# Designing a minibinder for an Aureimonas ANTAR domain-containing protein

The target was an ANTAR domain-containing protein from unclassified Aureimonas, possibly a single domain of it.

Target sequence: MANLSHDGEVLDAHMTAHLVALLALVRCLEENGSLRPGQYADALHMAMESGRRDLSDMTLAMLHGIREATLA

Starting minibinder: SEERERYKEEVRSNFEAAKKDEESFYPFAYPIFFLIFAARRIIARLSPDDEEKIEEFREDVEKIREFLDNPDDEDGLDEFIDRVANLLEIILEN

Modelled complex:
């Protein structure tokens, strides 16, 4: 298995960049009225509930994390 | 609990799959960084002054990163799985 020390820093950066970009997009849409405040978080909650039987716990946890970040 | 054992089994299964194929290591590790991010935000929102929980989380992250830095050393695997299960509990049960 590959050593993660260097590649782990790159993965962390990629994950953070994508998540921050998503959050910025959601905020822009809320600010211009295209999304009601909390609308995206509600949609994520519904996706988690509808997928609870089919999605892995890892996937559900990541979706919850995105939802938490959009509520901040 | 039954949920915690399910979490640990998923993490172990994902690790065993990643061992078979070096190209599978990134898909294995990427979600774990996501879990660290998610748990940190949940603790910050729900338990901002709970020093014991915050320190416990920091230790979890330290041990997780330690294993990911040297995943071929499987002596640390059980502790890694246990620590990731702690994150899953924080996220999925709050």
């Amino acid at each position: 298995m590959a050593n993660l020390s260097h590649d782990g820093e790159v993965l962390d950066a990629h994950m953070t960049a994508h998540l921050v970009a998503l959050l910025a997009l959601v905020r822009c849409l809320e600010e211009n009225g295209s999304l009601r405040p909390g609308q995206y978080a509600d949609a994520l909650h519904m996706a988690m509930e509808s997928g609870r039987r089919d999605l892995s716990d890892m996937t559900l946890a990541m979706l919850h994390g995105i939802r938490e970040a959009t509520l901040a | 609990s039954e949920e915690r054992e399910r979490y640990k089994e998923e993490v172990r299964s994902n690790f065993e799959a990643a061992k078979k194929d070096e190209e599978s290591f990134y898909p294995f590790a990427y979600p774990i960084f996501f879990l660290i991010f998610a748990a940190r935000r949940i603790i910050a929102r729900l338990s901002p002054d709970d020093e014991e929980k915050i320190e416990e989380f920091r230790e979890d992250v330290e041990k997780i990163r330690e294993f990911l830095d040297n995943p071929d050393d499987e002596d640390g695997l059980d502790e890694f799985i246990d620590r990731v299960a702690n994150l899953l509990e924080i996220i999925l049960e709050n």

All structures and changes in binding described here came from computation, not from measurement.

## The edges of the interface

Round 1 tried p.Arg65Tyr in the binder's third helix, and predicted binding was essentially unchanged. The arginine had formed a salt bridge with the target's Asp12, whereas the tyrosine lay against the target's Leu4. Either the new hydrophobic contact offset the lost charge pair, or neither mattered much. The starting sequence remained the working design.

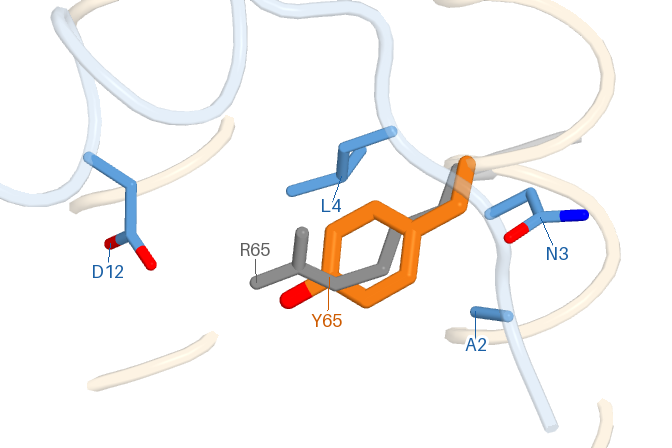
The p.Arg65Tyr mutation near target residues Leu4 and Asp12, with the old side chain in gray, the new one in orange and the target's residues in blue. The close-ups each come from a single predicted structure, whose polar contacts are dashed; the discussion ignores those that don't recur across predictions.

In round 2, p.Ile42Leu in the second helix was computed to be about neutral. Isoleucine had rested against the target's Glu68, and leucine kept that contact while also reaching the target's His64. The two side chains are equal in size and similarly hydrophobic, and the site appeared indifferent to where the branch sat. Ile42 stayed.

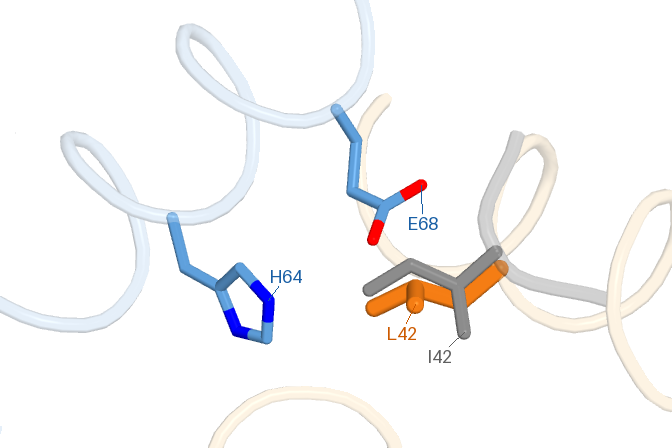
The p.Ile42Leu mutation beside the target's His64 and Glu68.

## Along the target's first helix

Round 3 introduced p.Ala29Leu, also in the second helix, which was predicted to stabilize the complex. Alanine had only grazed the target's Leu11, but leucine settled against Leu4, Asp7 and Leu11, probably filling space that a methyl group left empty. Elsewhere, the binder's Leu68 and Asp69 gained hydrogen bonds to the target's Ser5, while its Arg65 lost the salt bridge, another sign that this charge pair was dispensable. Leu29 became part of the working design.

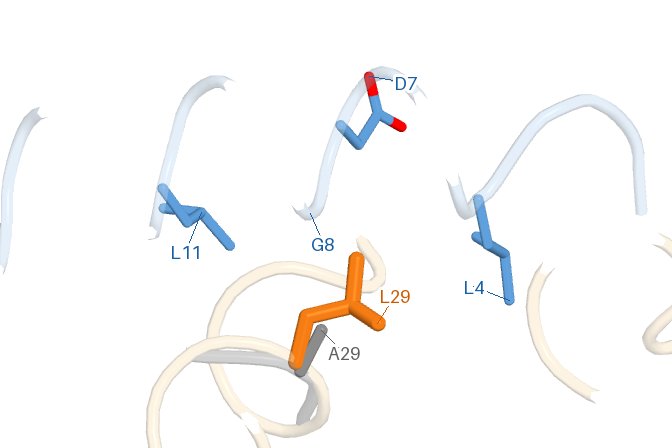
The p.Ala29Leu mutation with the target's Leu4, Asp7, Gly8 and Leu11.

A larger residue at the same position, p.Leu29Tyr, underperformed in silico in round 4. Tyrosine still met the target's Leu4 and Leu11 but lost Asp7, and the binder's Phe15, Lys19 and Phe25 all let go of the target's Met1. The space seemed to suit more bulk than alanine offered, but not a rigid aromatic ring. Leucine was retained.

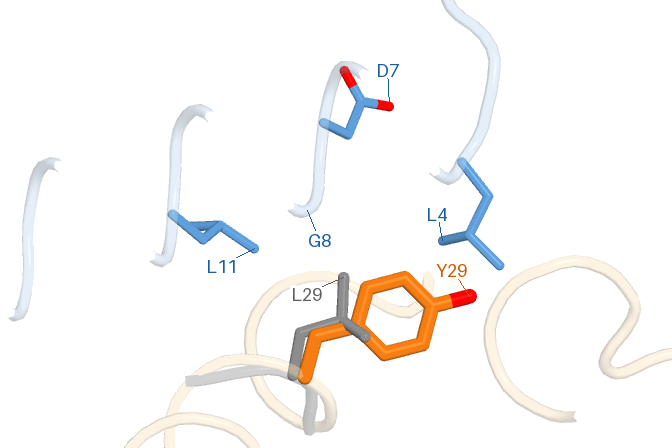
The p.Leu29Tyr mutation against the target's Leu4, Asp7, Gly8 and Leu11.

## The surface from Asp57 to Ile66

Round 5 tested p.Leu35Glu in the second helix, and predicted binding was sharply reduced. Leucine had leaned on the target's Met58. With glutamate, the complex could not be modelled reliably, so there were no new contacts to interpret. A likely cause was the cost of stripping water from a charged group beside a nonpolar methionine. The mutation was dropped.

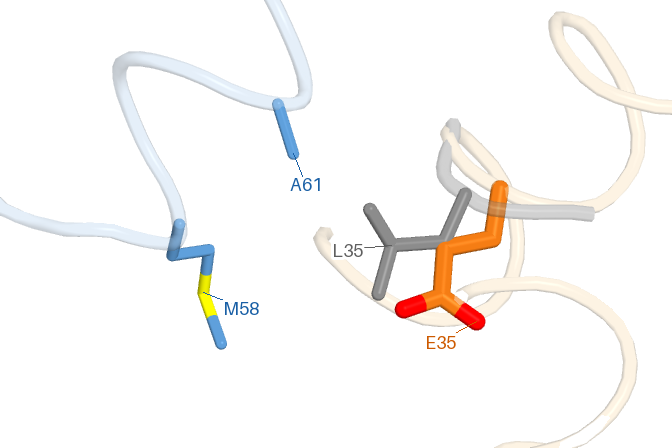
The p.Leu35Glu mutation near the target's Met58 and Ala61.

One helical turn earlier, p.Pro31Ala was computed to be unfavorable in round 6. The proline ring had touched the target's Met58 and Met62, while alanine reached only Met62. The binder's Asn14 picked up a contact with Met58, but that apparently did not replace the ring's snug nonpolar fit. Pro31 stayed, even though alanine is usually the better helix former.

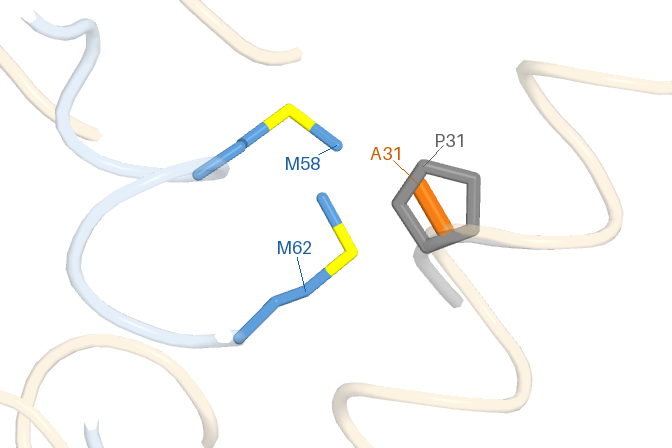
The p.Pro31Ala mutation next to the target's Met58 and Met62.

In round 7, p.Leu92Ser in the binder's fourth helix was predicted to destabilize the complex severely. Leucine had nestled among the target's Asp57, Leu60 and Ala61, whereas serine made no lasting contact with the target. Being short and polar, it presumably left this largely hydrophobic patch uncovered. The working design kept Leu92.

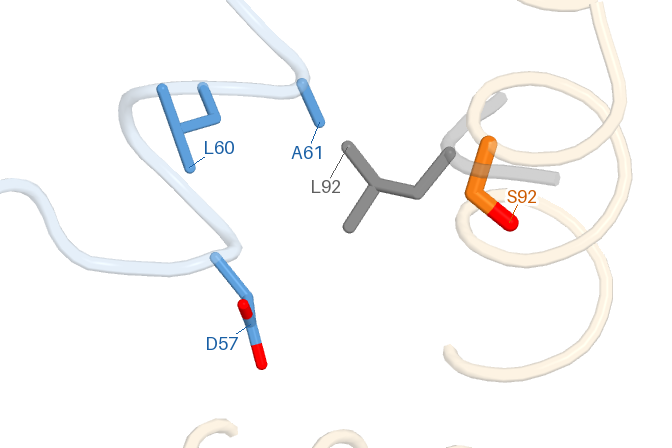
The p.Leu92Ser mutation with the target's Asp57, Leu60 and Ala61.

Round 8 returned to the proline with p.Pro31Asn, which underperformed badly in silico. Asparagine touched both of the target's methionines, Met58 and Met62, just as proline had, although the binder lost some contacts with the target's Met1 and Leu11. A polar amide between methionines would have few hydrogen-bond partners, which may explain why it fared worse than the smaller but nonpolar alanine. Proline was kept again.

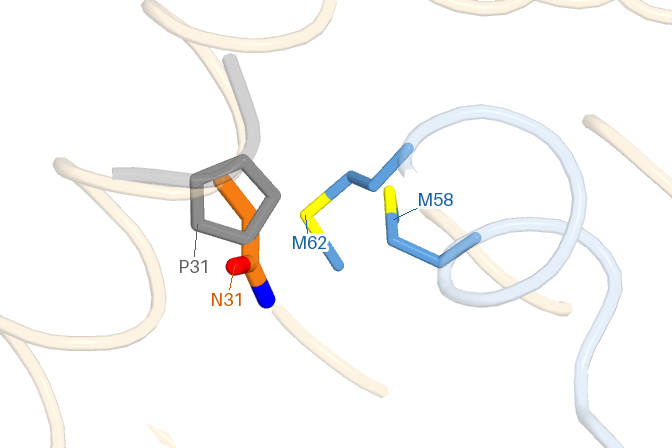
The p.Pro31Asn mutation beside the target's Met58 and Met62.

With p.Phe34Leu in round 9, predicted binding was greatly reduced. In the middle of the binder's second helix, phenylalanine had spanned two target helices, touching Met15 and Leu19 on one and Met62 and Ile66 on the other. Leucine held only the methionines. Hydrophobic character alone was therefore not enough, and the reach and broad face of the ring probably mattered. Phe34 remained.

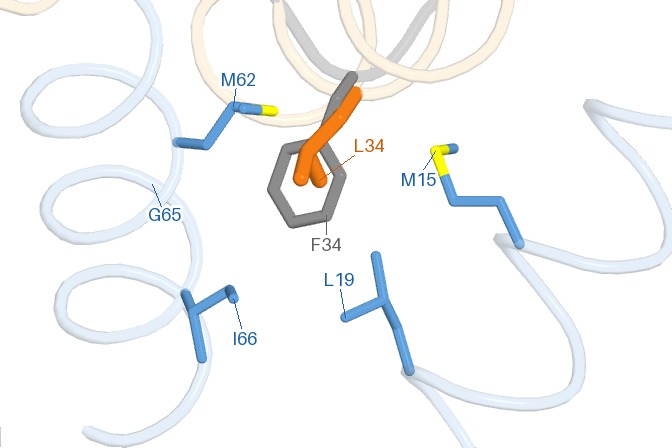
The p.Phe34Leu mutation among the target's Met15, Leu19, Met62, Gly65 and Ile66.

Round 10 moved to the binder's first helix, where p.Tyr7Glu was computed to be unfavorable. Tyrosine had lain against the target's Asp57. Glutamate stayed in contact but put a negative charge next to that aspartate, which already had the binder's Glu10 close by. Repulsion was the likely penalty, and the mutation was not carried forward.

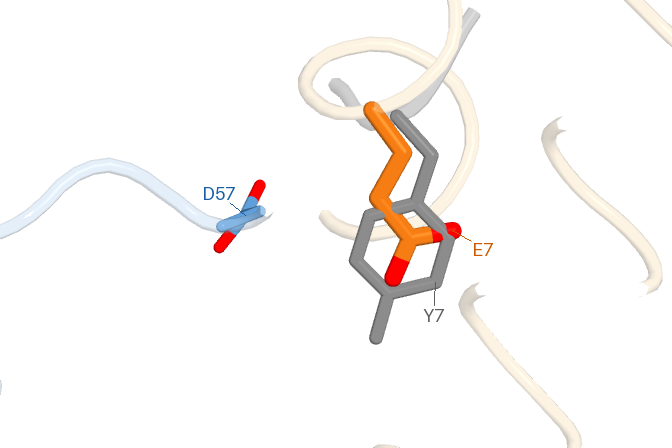
The p.Tyr7Glu mutation next to the target's Asp57.

In round 11, p.Leu88Ile in the fourth helix underperformed the working design in silico. Leucine had lightly brushed the target's Asp57, Met58 and Ala61, and isoleucine brushed only Met58. Such faint contacts explained little. Isoleucine branches closer to the backbone, so it may have fitted less well within the binder's own helices. Leu88 was retained.

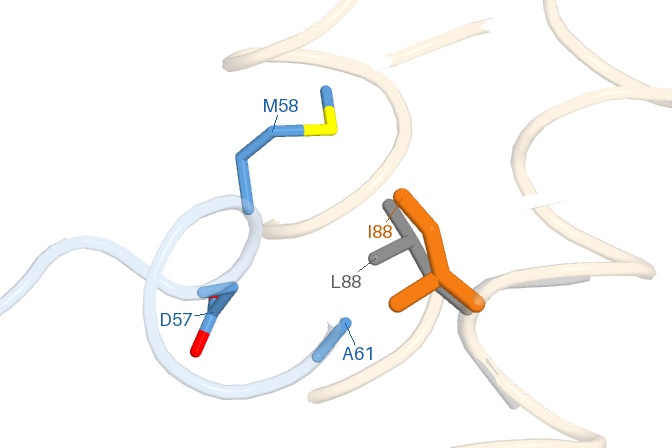
The p.Leu88Ile mutation near the target's Asp57, Met58 and Ala61.

Round 12 tried p.Leu92Glu, which was predicted to destabilize the complex strongly. Like serine, glutamate failed to hold any of leucine's contacts with the target's Asp57, Leu60 and Ala61. The binder's Tyr7 also shifted from Asp57 to Met58, and its Glu10 lost a hydrogen bond to the Asp57 backbone. With a short neutral residue and a longer acidic one both faring poorly, the patch appeared to need a hydrophobic partner, and leucine stayed.

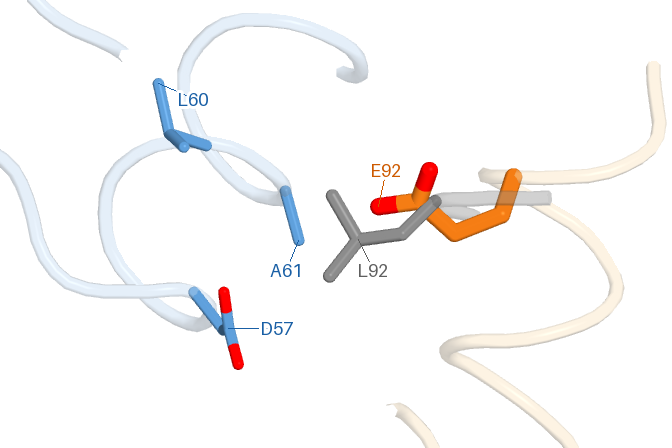
The p.Leu92Glu mutation with the target's Asp57, Leu60 and Ala61.

The mutation in round 13, p.Val11Met in the first helix, was computed to be highly unfavorable. Valine had made only glancing contact with the target's Met58, and the methionine variant gave no dependable model of the complex. The contacts could not account for so large a change, though a longer side chain may have crowded the interface or the binder's own core. Val11 was kept.

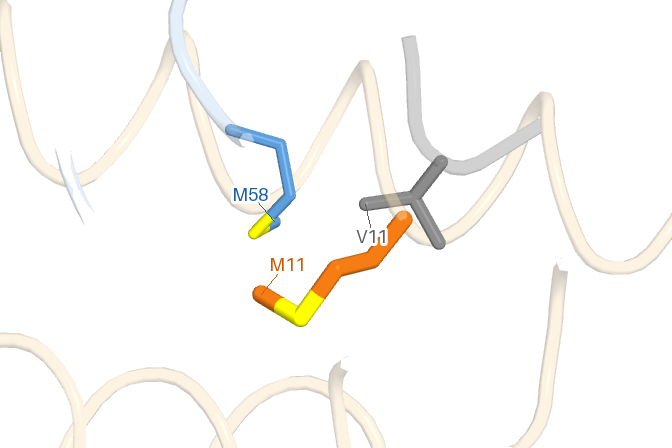
The p.Val11Met mutation near the target's Met58.

## The target's N-terminus and the Met15 region

Round 14 reversed a charge in the binder's third helix with p.Asp69Arg, and predicted binding was about the same. Aspartate had hydrogen-bonded to the target's Ser5 through both backbone and side chain, while arginine merely skimmed Asn3 and Ser5. The backbone bond between the binder's Leu68 and Ser5 disappeared too. These peripheral bonds seemed to be worth little, perhaps because water could replace them. The working design kept Asp69.

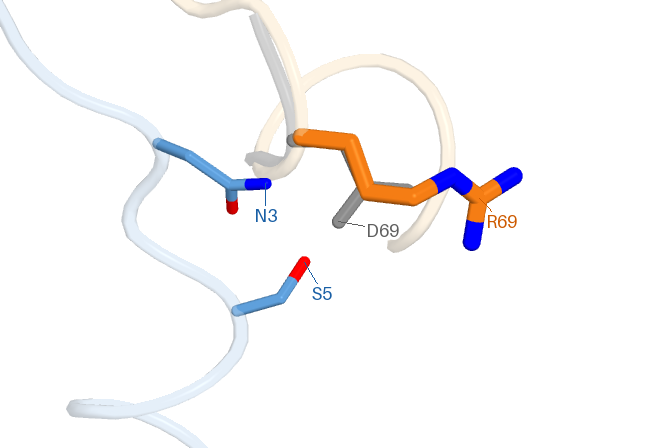
The p.Asp69Arg mutation beside the target's Asn3 and Ser5.

In round 15, p.Phe34Pro fell far below the working design in silico. No trustworthy arrangement of the two chains emerged to compare with phenylalanine's hold on the target's Met15, Leu19, Met62 and Ile66. Like leucine, proline lacks the reach of the aromatic ring, and because it cannot donate a backbone hydrogen bond, it may also have distorted the helix. The mutation was discarded.

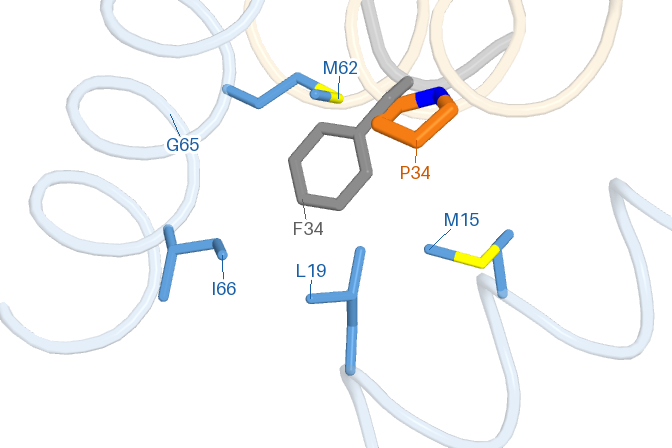
The p.Phe34Pro mutation with the target's Met15, Leu19, Met62, Gly65 and Ile66.

Next door, p.Phe33Arg reduced predicted binding in round 16. Phenylalanine had covered the target's Gly8 and Asp12. Arginine touched Asp12 and Met15 but left Gly8, and it formed no salt bridge despite the neighboring acid. The binder also lost contacts with the target's Met1. Glycine leaves a bare stretch of helix surface, which a flexible, charged side chain probably covered poorly. Arginine was not adopted.

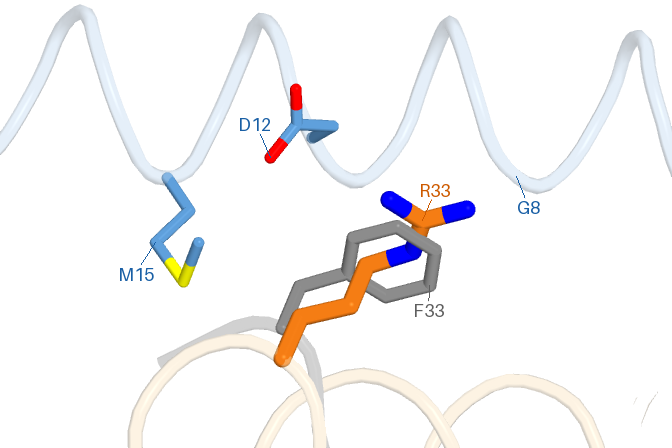
The p.Phe33Arg mutation near the target's Gly8, Asp12 and Met15.

Round 17 tested p.Phe37Val, further along the second helix, and it was predicted to destabilize the complex markedly. Phenylalanine had stretched across the target's Met15, Leu19 and Ala69, whereas valine touched Asp12 and Met15. A new salt bridge between the binder's Arg40 and the target's Asp12 did not make up the difference. Valine was probably too short to link the two target helices, so Phe37 stayed.

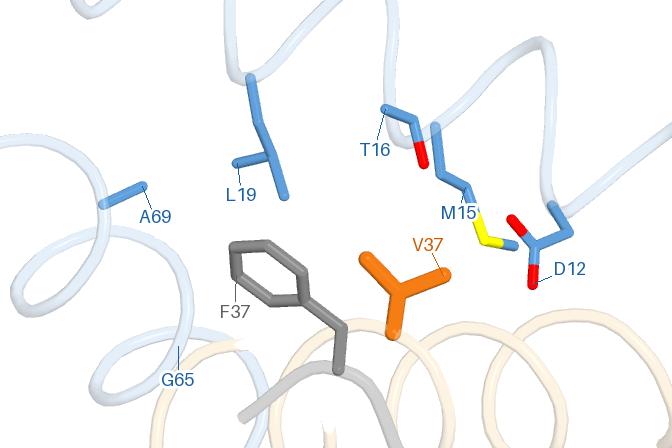
The p.Phe37Val mutation among the target's Asp12, Met15, Thr16, Leu19, Gly65 and Ala69.

In round 18, p.Phe33Ile outperformed the working design in silico. Isoleucine kept phenylalanine's contacts with the target's Gly8 and Asp12 and added Met15. Nearby, the binder's Leu29 gained Gly8 while losing Leu4, and its Tyr30 reached the target's Met62. Arginine had also brought the Met15 and Met62 contacts, so the benefit more likely came from a compact, nonpolar side chain that made them while still covering Gly8. Ile33 joined Leu29 in the working design.

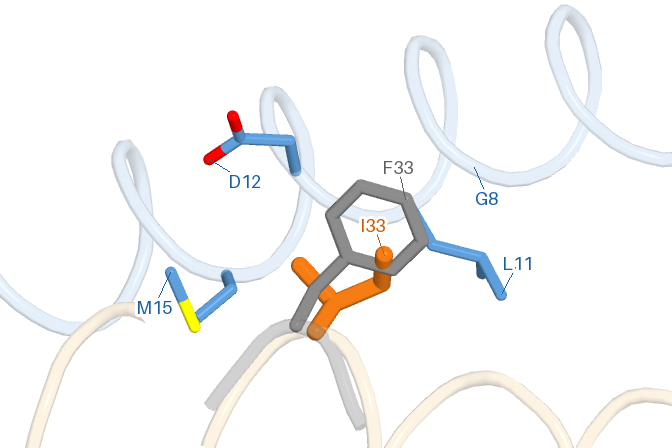
The p.Phe33Ile mutation against the target's Gly8, Leu11, Asp12 and Met15.

## Beside Met58

Round 19 introduced p.Leu88Lys, which was computed to be strongly unfavorable. In the working design, leucine now sat firmly against the target's Met58, but with lysine the binder could not be placed on the target with any certainty. Burying a charge there was probably costly, even with the target's Asp57 nearby. Together with the isoleucine result, this suggested that both shape and hydrophobicity mattered. Leu88 remained.

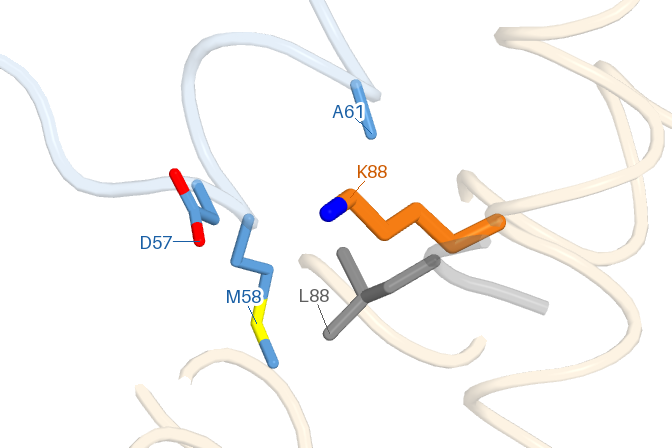
The p.Leu88Lys mutation near the target's Asp57, Met58 and Ala61.

## What the target wants from a binder

The best design overall was p.Ala29Leu/p.Phe33Ile. Its predicted binding was greatly improved over the start, and its interface was modelled with confidence.

Final sequence: SEERERYKEEVRSNFEAAKKDEESFYPFLYPIIFLIFAARRIIARLSPDDEEKIEEFREDVEKIREFLDNPDDEDGLDEFIDRVANLLEIILEN

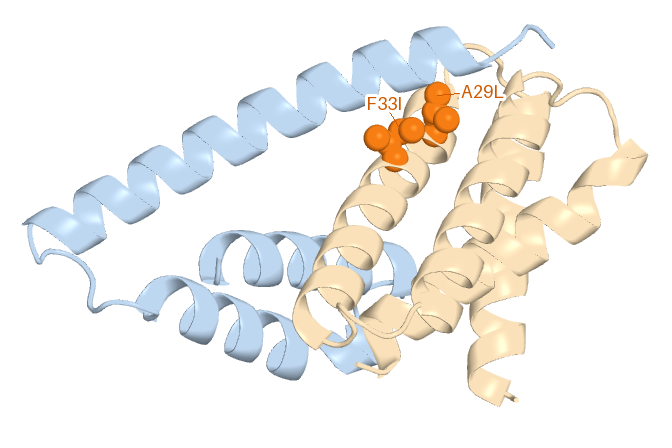
The whole final complex, with the target in pale blue, the binder in pale orange and the side chains that differ from the start, Leu29 and Ile33, as orange spheres.

The predictions favored a hydrophobic face on the binder's second helix, with each side chain sized to its site. Large aromatic rings at binder positions 34 and 37 spanned the target's helices around Met15 and Leu19. Medium aliphatic residues, Leu29 and Ile33, best suited the surface around the target's Gly8 and Leu11. Around the target's Met58, the models preferred the binder's Pro31, Leu35, Leu88 and a small Val11, with Leu92 covering the target's Leu60 and Ala61.

The predictions argued against polar or charged residues at those nonpolar sites, against shrinking Phe34 or Phe37, and against oversized residues at positions 11 and 29. They also disfavored an acid in place of the binder's Tyr7, next to the target's Asp57. Binder positions 42, 65 and 69 tolerated the substitutions tried, suggesting that close nonpolar fit in the center counted for more than the salt bridge and hydrogen bonds tested at the rim.